# Fitting a minibinder to the CopY repressor

A surface that mixes charged side chains, small hydroxyl groups and greasy patches poses an awkward chemical problem. Covering the greasy parts releases water, which helps binding, but every polar group buried along the way needs a new partner. The site considered here, made of helices and loops on the bacterial transcriptional repressor CopY, is such a surface.

Target sequence: MARQRSDERPKSRARTLPEKPLSPSEWRVMQACWKLGRTTIRDILLDIADRAPAMSYTTVHMLLSRIVEKGYLALEQDRGNNYYTAAVERESIVRLAAEDFVDNILAGEPKNLEILDEVLAARKAKRPRRRKSS

The starting binder is a helical miniprotein of 63 residues: MNMTKKEKKESIEDLIEIISTNLIGIWSILDRKPLSKYSIESVKDMLEEIDDSIELIKEIIKS

Computed backbone of the complex, before any changes:
């Protein structure tokens, strides 16, 4: 009853994450998908154009196909329209990318990790917005 | 109607930009040492995206 409940939604939290990483262009498209929820390519195009150089329909369509194939998006057809919904939580993928950055680009070296700490601290000190618009 | 000459040009330009970005990314990864397993998988995916982009450009040019 419970149409499956809340346990169903994050039910298999251990659901396998996609093995292939998102490319930079795929990240841009995926950011729109996480923001918009269940959405269409037209809304995705509009969201990207609002925050970055516009991308063509053809290019976004190719990227969406790749992202669906990788398992990051689910494609549903409804009355002749394609709807895309994120199949993986953003936090999970961000955590994976951050771990890879630390392990592979910074090589886990203490000196490089201190540099990262300095960069992060500087960004927190420069957050003029979040705190209040002063 | 389907794709105007302007739309074809814009699409090809976008695809060229994707190819260029991935080539630079591959170059950057190869410049690091040693290469990790994740880095190698990233290069493979970048090459696949380049392939997909090239094939799409070819289709646009032939259309």
């Amino acid at each position: 009853m419970a149409r499956q409940r809340s346990d169903e939604r994050p039910k298999s939290r251990a659901r396998t994450l996609p093995e292939k990483p998102l490319s930079p262009s795929e990240w841009r498209v995926m950011q729109a998908c996480w923001k918009l929820g269940r959405t269409t390519i037209r809304d995705i195009l509009l969201d990207i154009a609002d925050r970055a150089p516009a991308m063509s329909y053809t290019t976004v369509h190719m990227l969406l196909s790749r992202i669906v194939e990788k398992g990051y998006l689910a494609l549903e057809q409804d009355r002749g329209n394609n709807y895309y919904t994120a199949a993986v939580e953003r936090e999970s993928i961000v955590r994976l990318a951050a771990e890879d950055f630390v392990d592979n680009i910074l090589a886990g070296e203490p000196k490089n990790l201190e540099i990262l700490d300095e960069v992060l601290a500087a960004r927190k000190a420069k957050r003029p917005r979040r705190r209040k618009s002063s | 109607m389907n794709m105007t000459k302007k739309e074809k040009k814009e699409s090809i330009e976008d695809l060229i930009e994707i190819i260029s970005t991935n080539l630079i990314g591959i170059w950057s990864i190869l410049d690091r040492k040693p290469l990790s397993k994740y880095s190698i998988e990233s290069v493979k995916d970048m090459l696949e995206e380049i392939d997909d982009s090239i094939e799409l450009i070819k289709e646009i040019i032939k259309s």

All structures and binding effects here come from computation, and none is measured in a laboratory. Each variant is built on the best design so far, called the incumbent, and compared with it. The starting binder is the first incumbent, and it has no reliably predicted position on the target.

## D14H

Problem: D14H replaces an aspartate in the binder's first helix with histidine. With no dependable pose, D14 has no known partners. Is this a mutation I'd regret ordering?

Solution: Probably; predicted binding gets worse. The variant also lacks a dependable pose, so contacts cannot explain the decline. D14 stays.

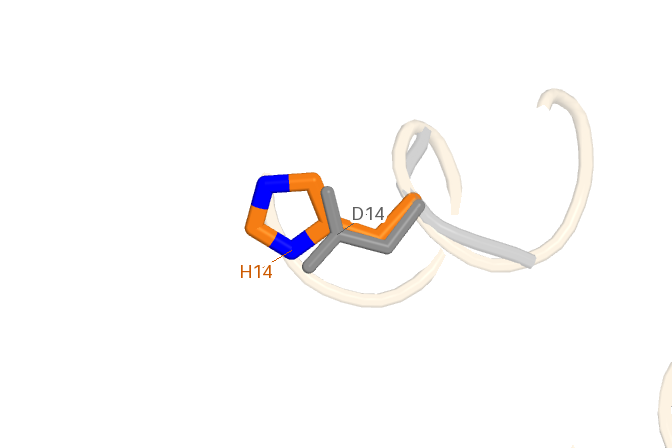
D14H, with the old binder laid onto the new pose, the old side chain gray and the new one orange; target residues, blue in these close-ups, are too distant to be drawn here. Throughout, dashed lines are the polar contacts of just the one model drawn; the text counts only contacts that most of the models share.

## L56S

Problem: L56S swaps a leucine in the binder's second helix, with no assignable contacts, for a small, polar serine. Compared with the incumbent, does this version have improved binding?

Solution: No, predicted binding declines, and the pose remains uncertain. Serine offers less hydrophobic surface and favors helices less than leucine, but either explanation is a guess. L56 stays.

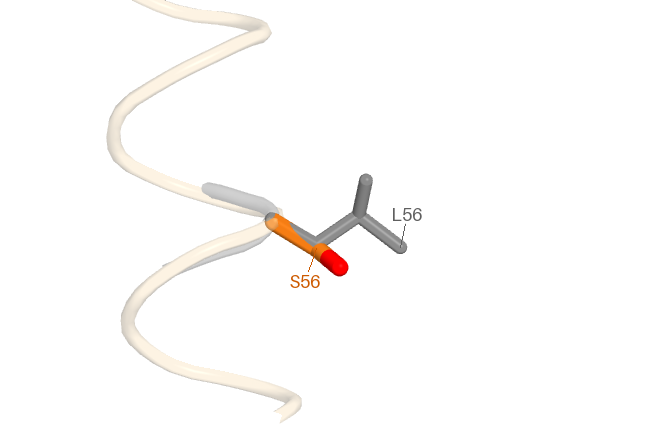
L56S, with the old binder laid onto the new pose and no target residue near enough to draw.

## E49Y

Problem: E49Y puts an aromatic ring in place of a second-helix glutamate whose partners are likewise undefined. Would it make the binder better?

Solution: Probably not; it looks worse in the prediction. No trustworthy pose emerges to show why, and E49 remains.

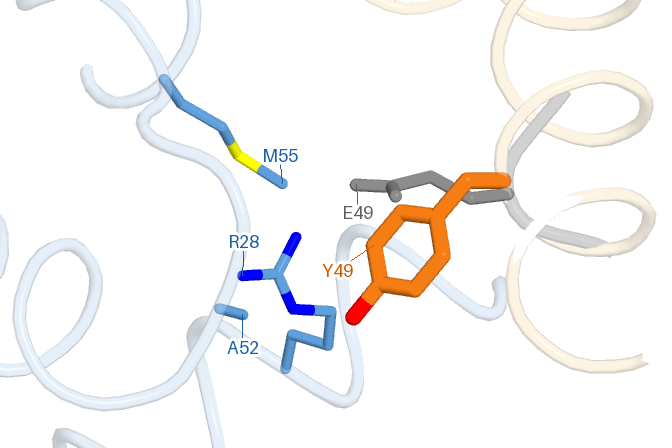
E49Y, with the old binder laid onto the new pose, near target R28, A52 and M55.

## N22D

Problem: N22D turns a first-helix amide, with no established contacts, into a carboxylate of similar size. If I drop it from the panel, do I miss a better binder?

Solution: Yes, keep it; it is predicted to bind better. The binder now has a credible pose, in which D22 only grazes target S23 and P24. Such light contact hardly explains the gain, though the added negative charge may suit a site that carries several basic residues. N22D becomes the incumbent.

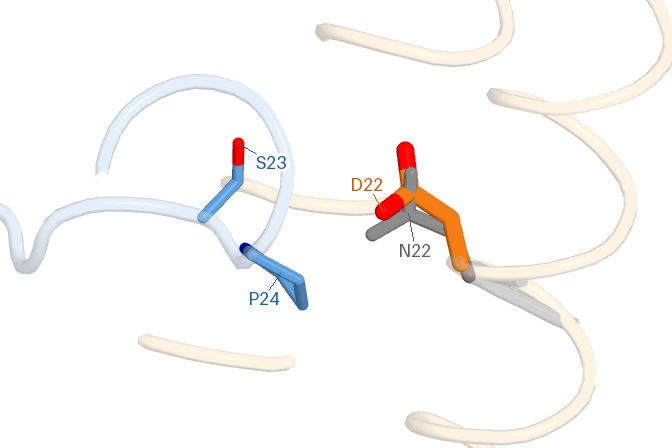
N22D beside target S23 and P24.

## I18S+D45N

Problem: I18S+D45N alters both binder helices. In the first, I18 rests against target S25, T59 and L63. In the second, D45 forms salt bridges with target R66 and K70 and a backbone hydrogen bond with R66, while lying near the like-charged target E26. Is this variant worse at binding than the incumbent?

Solution: Yes, it is predicted to be far worse, and it loses its defined pose. Serine gives up hydrophobic bulk, and asparagine gives up the charge that salt bridges need. Either loss could be responsible, and neither mutation is kept.

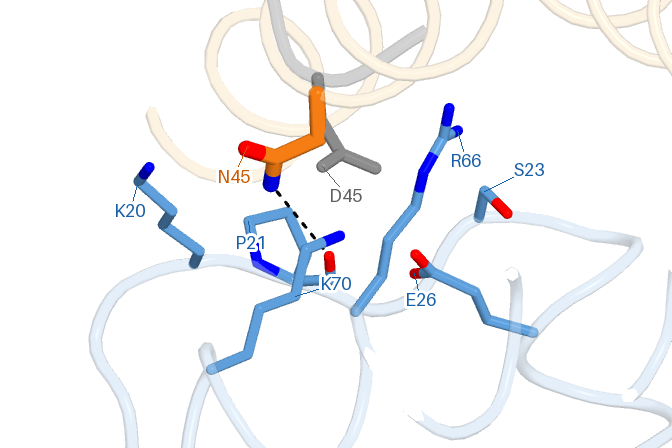
D45N amid target K20, P21, S23, E26, R66 and K70.

## S11T

Problem: S11T adds a methyl group to a first-helix serine that only brushes target S56, T58 and T59. Verdict?

Solution: Strongly beneficial, by prediction. T11 hydrogen-bonds to target S56 and packs against target T58. Nearby, binder D14 gains a hydrogen bond to target T59, while binder I18 loses its packing there. Threonine's branch probably steadies the hydroxyl and supplies a little nonpolar surface, seating the helix more precisely. S11T joins N22D in the incumbent.

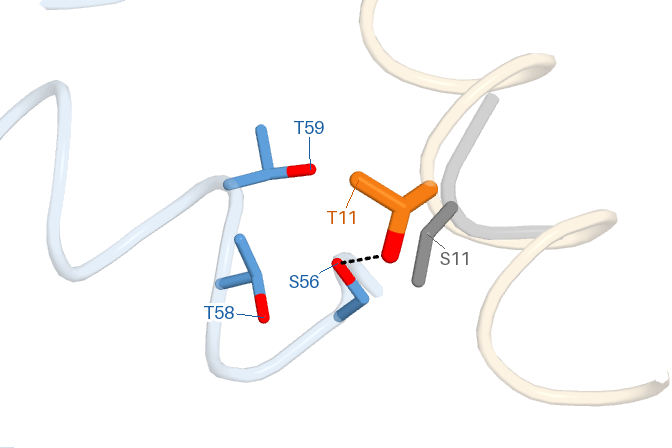
S11T with target S56, T58 and T59.

## D14L

Problem: D14L places a hydrophobic side chain at position 14 of the first helix. Binder D14 now hydrogen-bonds to the side chain and backbone of target S56, and both hydrogen-bonds to and packs against target T59. Would I regret ordering this one?

Solution: Probably; predicted binding gets much worse, and no reliable pose survives. Leucine's side chain cannot accept hydrogen bonds, so it likely leaves those target groups without a partner. D14 stays.

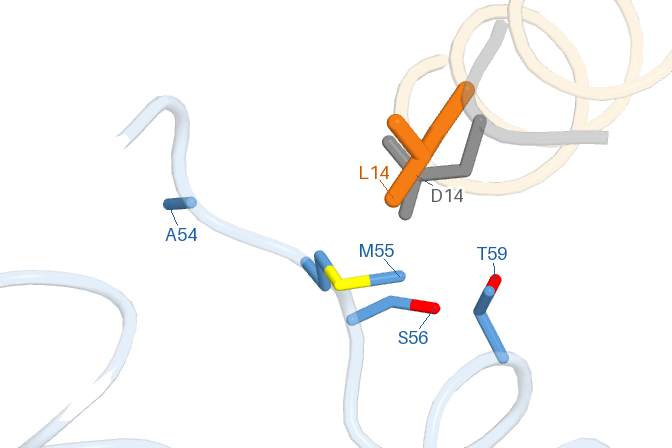
D14L near target A54, M55, S56 and T59.

## D14N

Problem: D14N keeps the approximate shape of the aspartate that engages target S56 and T59, but removes its charge. Does this version improve on the incumbent?

Solution: No, predicted binding declines sharply, again leaving the pose uncertain. Asparagine replaces an accepting oxygen with a donating NH2 group. A cluster of hydroxyls and a backbone amide appears to need the stronger acceptor, a full carboxylate. The incumbent stands.

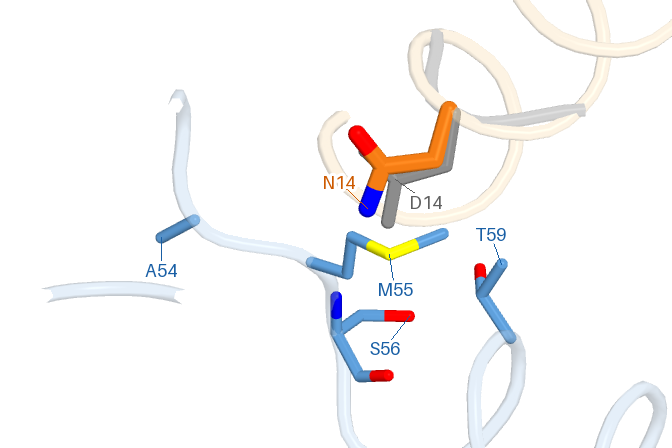
D14N, with the variant laid onto the earlier design's pose, near target A54, M55, S56 and T59.

## L56F

Problem: L56F enlarges the second-helix leucine that lies against target M62. Would it make the binder better?

Solution: Probably not; the modelled binding looks worse. F56 still lies against M62, so the contacts offer no clear cause. Since serine also fared worse, albeit before there was a pose, leucine may simply have a suitable size and shape. It is retained.

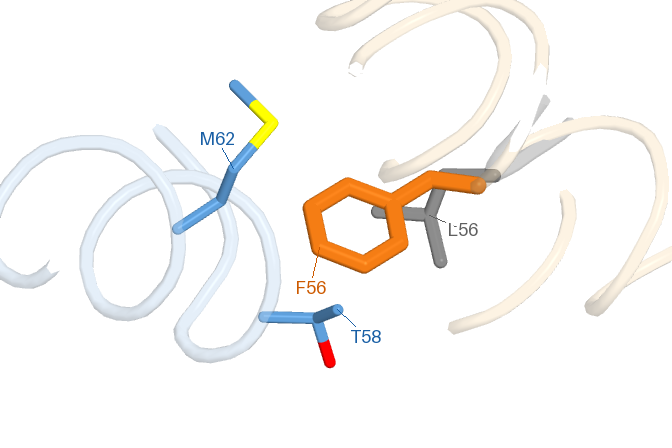
L56F beside target T58 and M62.

## I18L+Y38F

Problem: I18L+Y38F moves a branch point in the first helix and removes a hydroxyl in the second. Binder I18 packs against target S25 and L63, and binder Y38 against target P21, L96 and D100. Would dropping this pair mean missing a better binder?

Solution: No, drop it; predicted binding falls steeply. L18 keeps the same neighbors, while F38 holds on to P21 but loses L96 and D100. The shorter reach at position 38 may matter, as may the altered shape at 18, and this variant cannot separate them. Neither is carried forward.

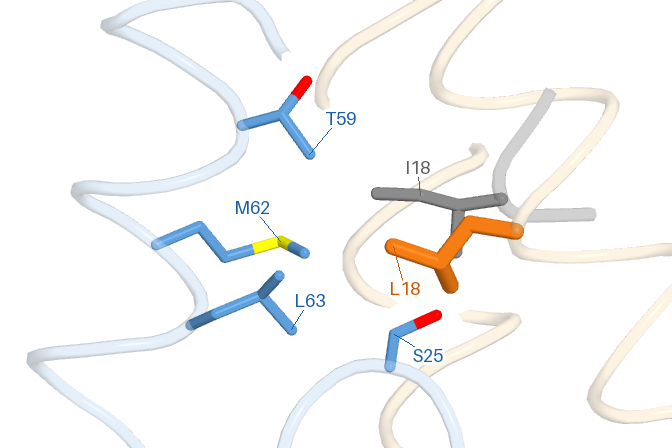
I18L among target S25, T59, M62 and L63.

## D45E

Problem: D45E lengthens the second-helix acid that pairs with target R66 and K70 and sits close to target E26. Is this variant worse than the incumbent?

Solution: No, it is predicted to be about equivalent. E45 keeps those salt bridges, adds another with target K20, packs against K20 and K70, and makes a backbone hydrogen bond with R66. However, binder E48 loses its own salt bridge to K20. The longer acid seems to take over its neighbor's partner for little net gain, and D45 stays.

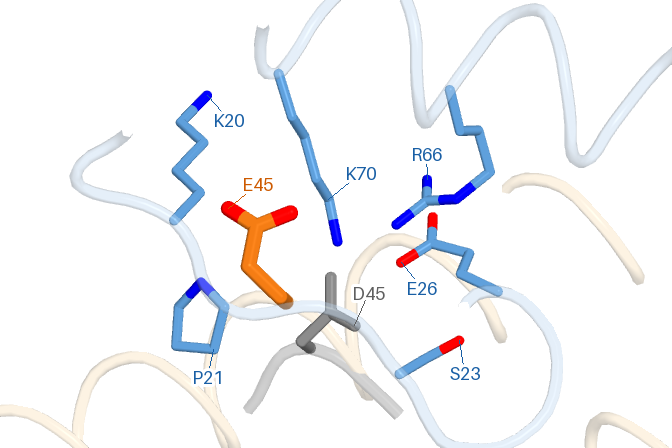
D45E amid target K20, P21, S23, E26, R66 and K70.

## E48N+E49T

Problem: E48N+E49T neutralizes adjacent glutamates in the second helix. Binder E48 pairs with target K20. Binder E49 hydrogen-bonds to target S23, packs against and forms a salt bridge with target R66, and lies near the negative target E26. Verdict?

Solution: Strongly detrimental in the prediction, with no dependable pose left. Shorter, neutral side chains cannot form those salt bridges, which probably outweighs any relief of repulsion from E26. Both replacements also favor helices less. The blame cannot be divided, and both glutamates remain.

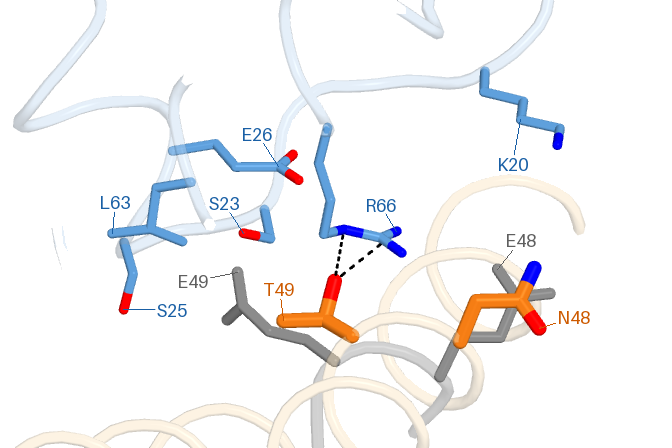
E48N+E49T with target K20, S23, S25, E26, L63 and R66.

## D14F

Problem: D14F puts a phenyl ring where the first helix hydrogen-bonds to target S56 and T59. Is it an order I'd regret?

Solution: Probably; binding is computed to be far worse, and the binder can no longer be placed with confidence. The ring is bulky and, like every other replacement tried here, lacks the carboxylate that this polar spot seems to require. D14 stays.

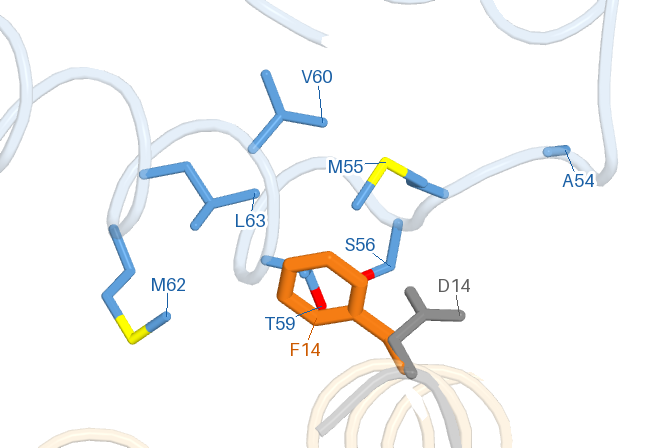
D14F, with the variant laid onto the earlier design's pose, near target residues including M55, S56, T59 and M62.

## Y38R

Problem: Y38R substitutes a long, positive side chain for the second-helix tyrosine that rests on target P21, L96 and D100. Does this version bind better than the incumbent?

Solution: No, predicted binding declines. R38 loses P21 and makes only glancing contact with L96 and D100, forming no salt bridge with the aspartate. A flexible chain probably covers proline less well than a flat ring does. Y38 is kept.

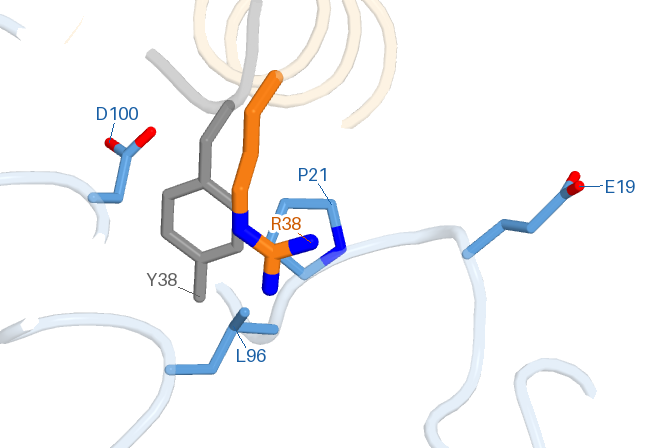
Y38R near target E19, P21, L96 and D100.

## E10Q+L23K

Problem: E10Q+L23K removes a negative charge and adds a positive one in the first helix. Neither binder E10 nor L23 contacts the target consistently. Would the pair make the binder better?

Solution: Probably, yes; predicted binding improves. Q10 lightly touches target A54 and S56, K23 makes no lasting contact, and binder D14 gains packing against target M55. Removing a charge near D14 might help it settle, while lysine may suit a solvent-facing position better than leucine. The contacts explain little, and neither mutation can claim the gain alone. Both enter the incumbent.

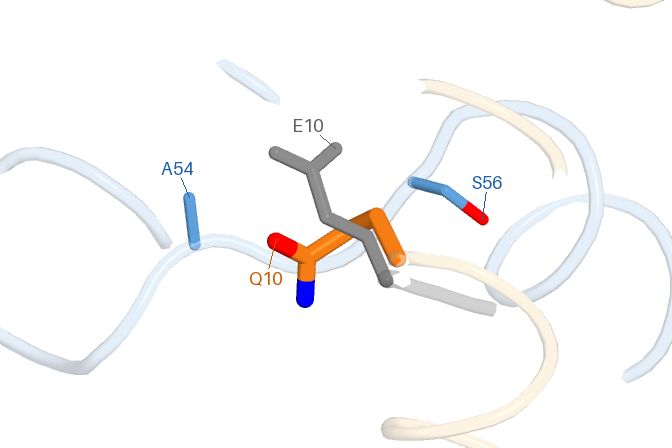
E10Q beside target A54 and S56.

## Y38H

Problem: Y38H offers a smaller polar ring in place of the second-helix tyrosine, which now packs against target P21 and A97. If I drop it, do I miss a better binder?

Solution: No, it is predicted to bind about the same. H38 keeps P21 and trades A97 for target D100. A ring with a polar edge seems adequate here, which fits the decline with arginine; the phenylalanine result remains entangled with I18L. The incumbent keeps Y38.

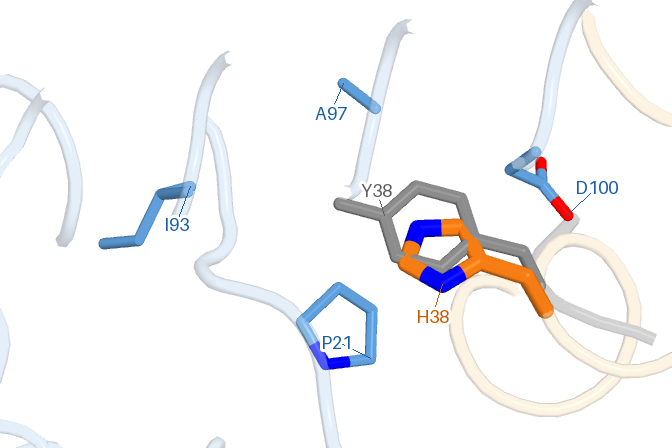
Y38H with target P21, I93, A97 and D100.

## What CopY asks of a binder

The best design carries E10Q+S11T+N22D+L23K. It has a confidently modelled interface and is predicted to bind far better than the starting binder.

Final sequence: MNMTKKEKKQTIEDLIEIISTDKIGIWSILDRKPLSKYSIESVKDMLEEIDDSIELIKEIIKS

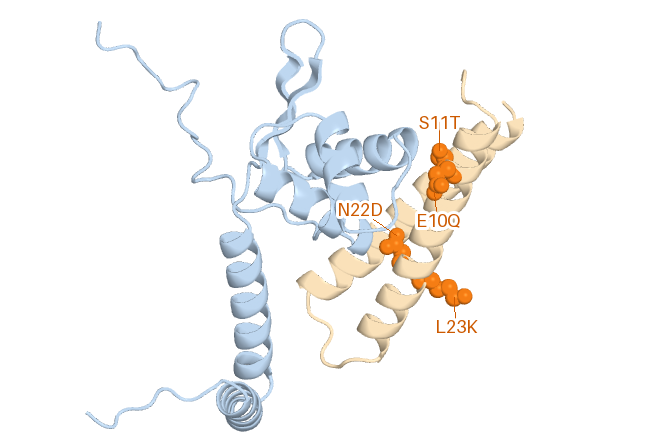
The final complex, with the target pale blue, the binder pale orange and the side chains that differ from the start as orange spheres.

On the binder's first helix, the predictions favor threonine at 11 and aspartate at 14, hydrogen-bonding into the target's S56 and T59 region. Beside them, binder L15 covers target M62, I18 meets target S25 and L63, and T21 rests on target P24. Aspartate at 22 and the Q10 and K23 pair are also favored, although they make little or no direct contact.

On the second helix, the predictions favor an acidic face: binder D45, E48, E49 and D52 engage the target's basic patch of K20, R66 and K70, and position 45 accepts either acid. Flanking that face, leucine at 56 packs against target T58 and M62, while tyrosine or histidine at 38 lies against target P21, as does binder S42.

The predictions argue most clearly against replacing D14, even with asparagine. They also disfavor arginine at 38, serine or phenylalanine at 56, and tyrosine at 49. Neutralizing the second helix's acids or changing I18 looks risky too, though the largest of those penalties, and all the evidence on I18, come from paired mutations.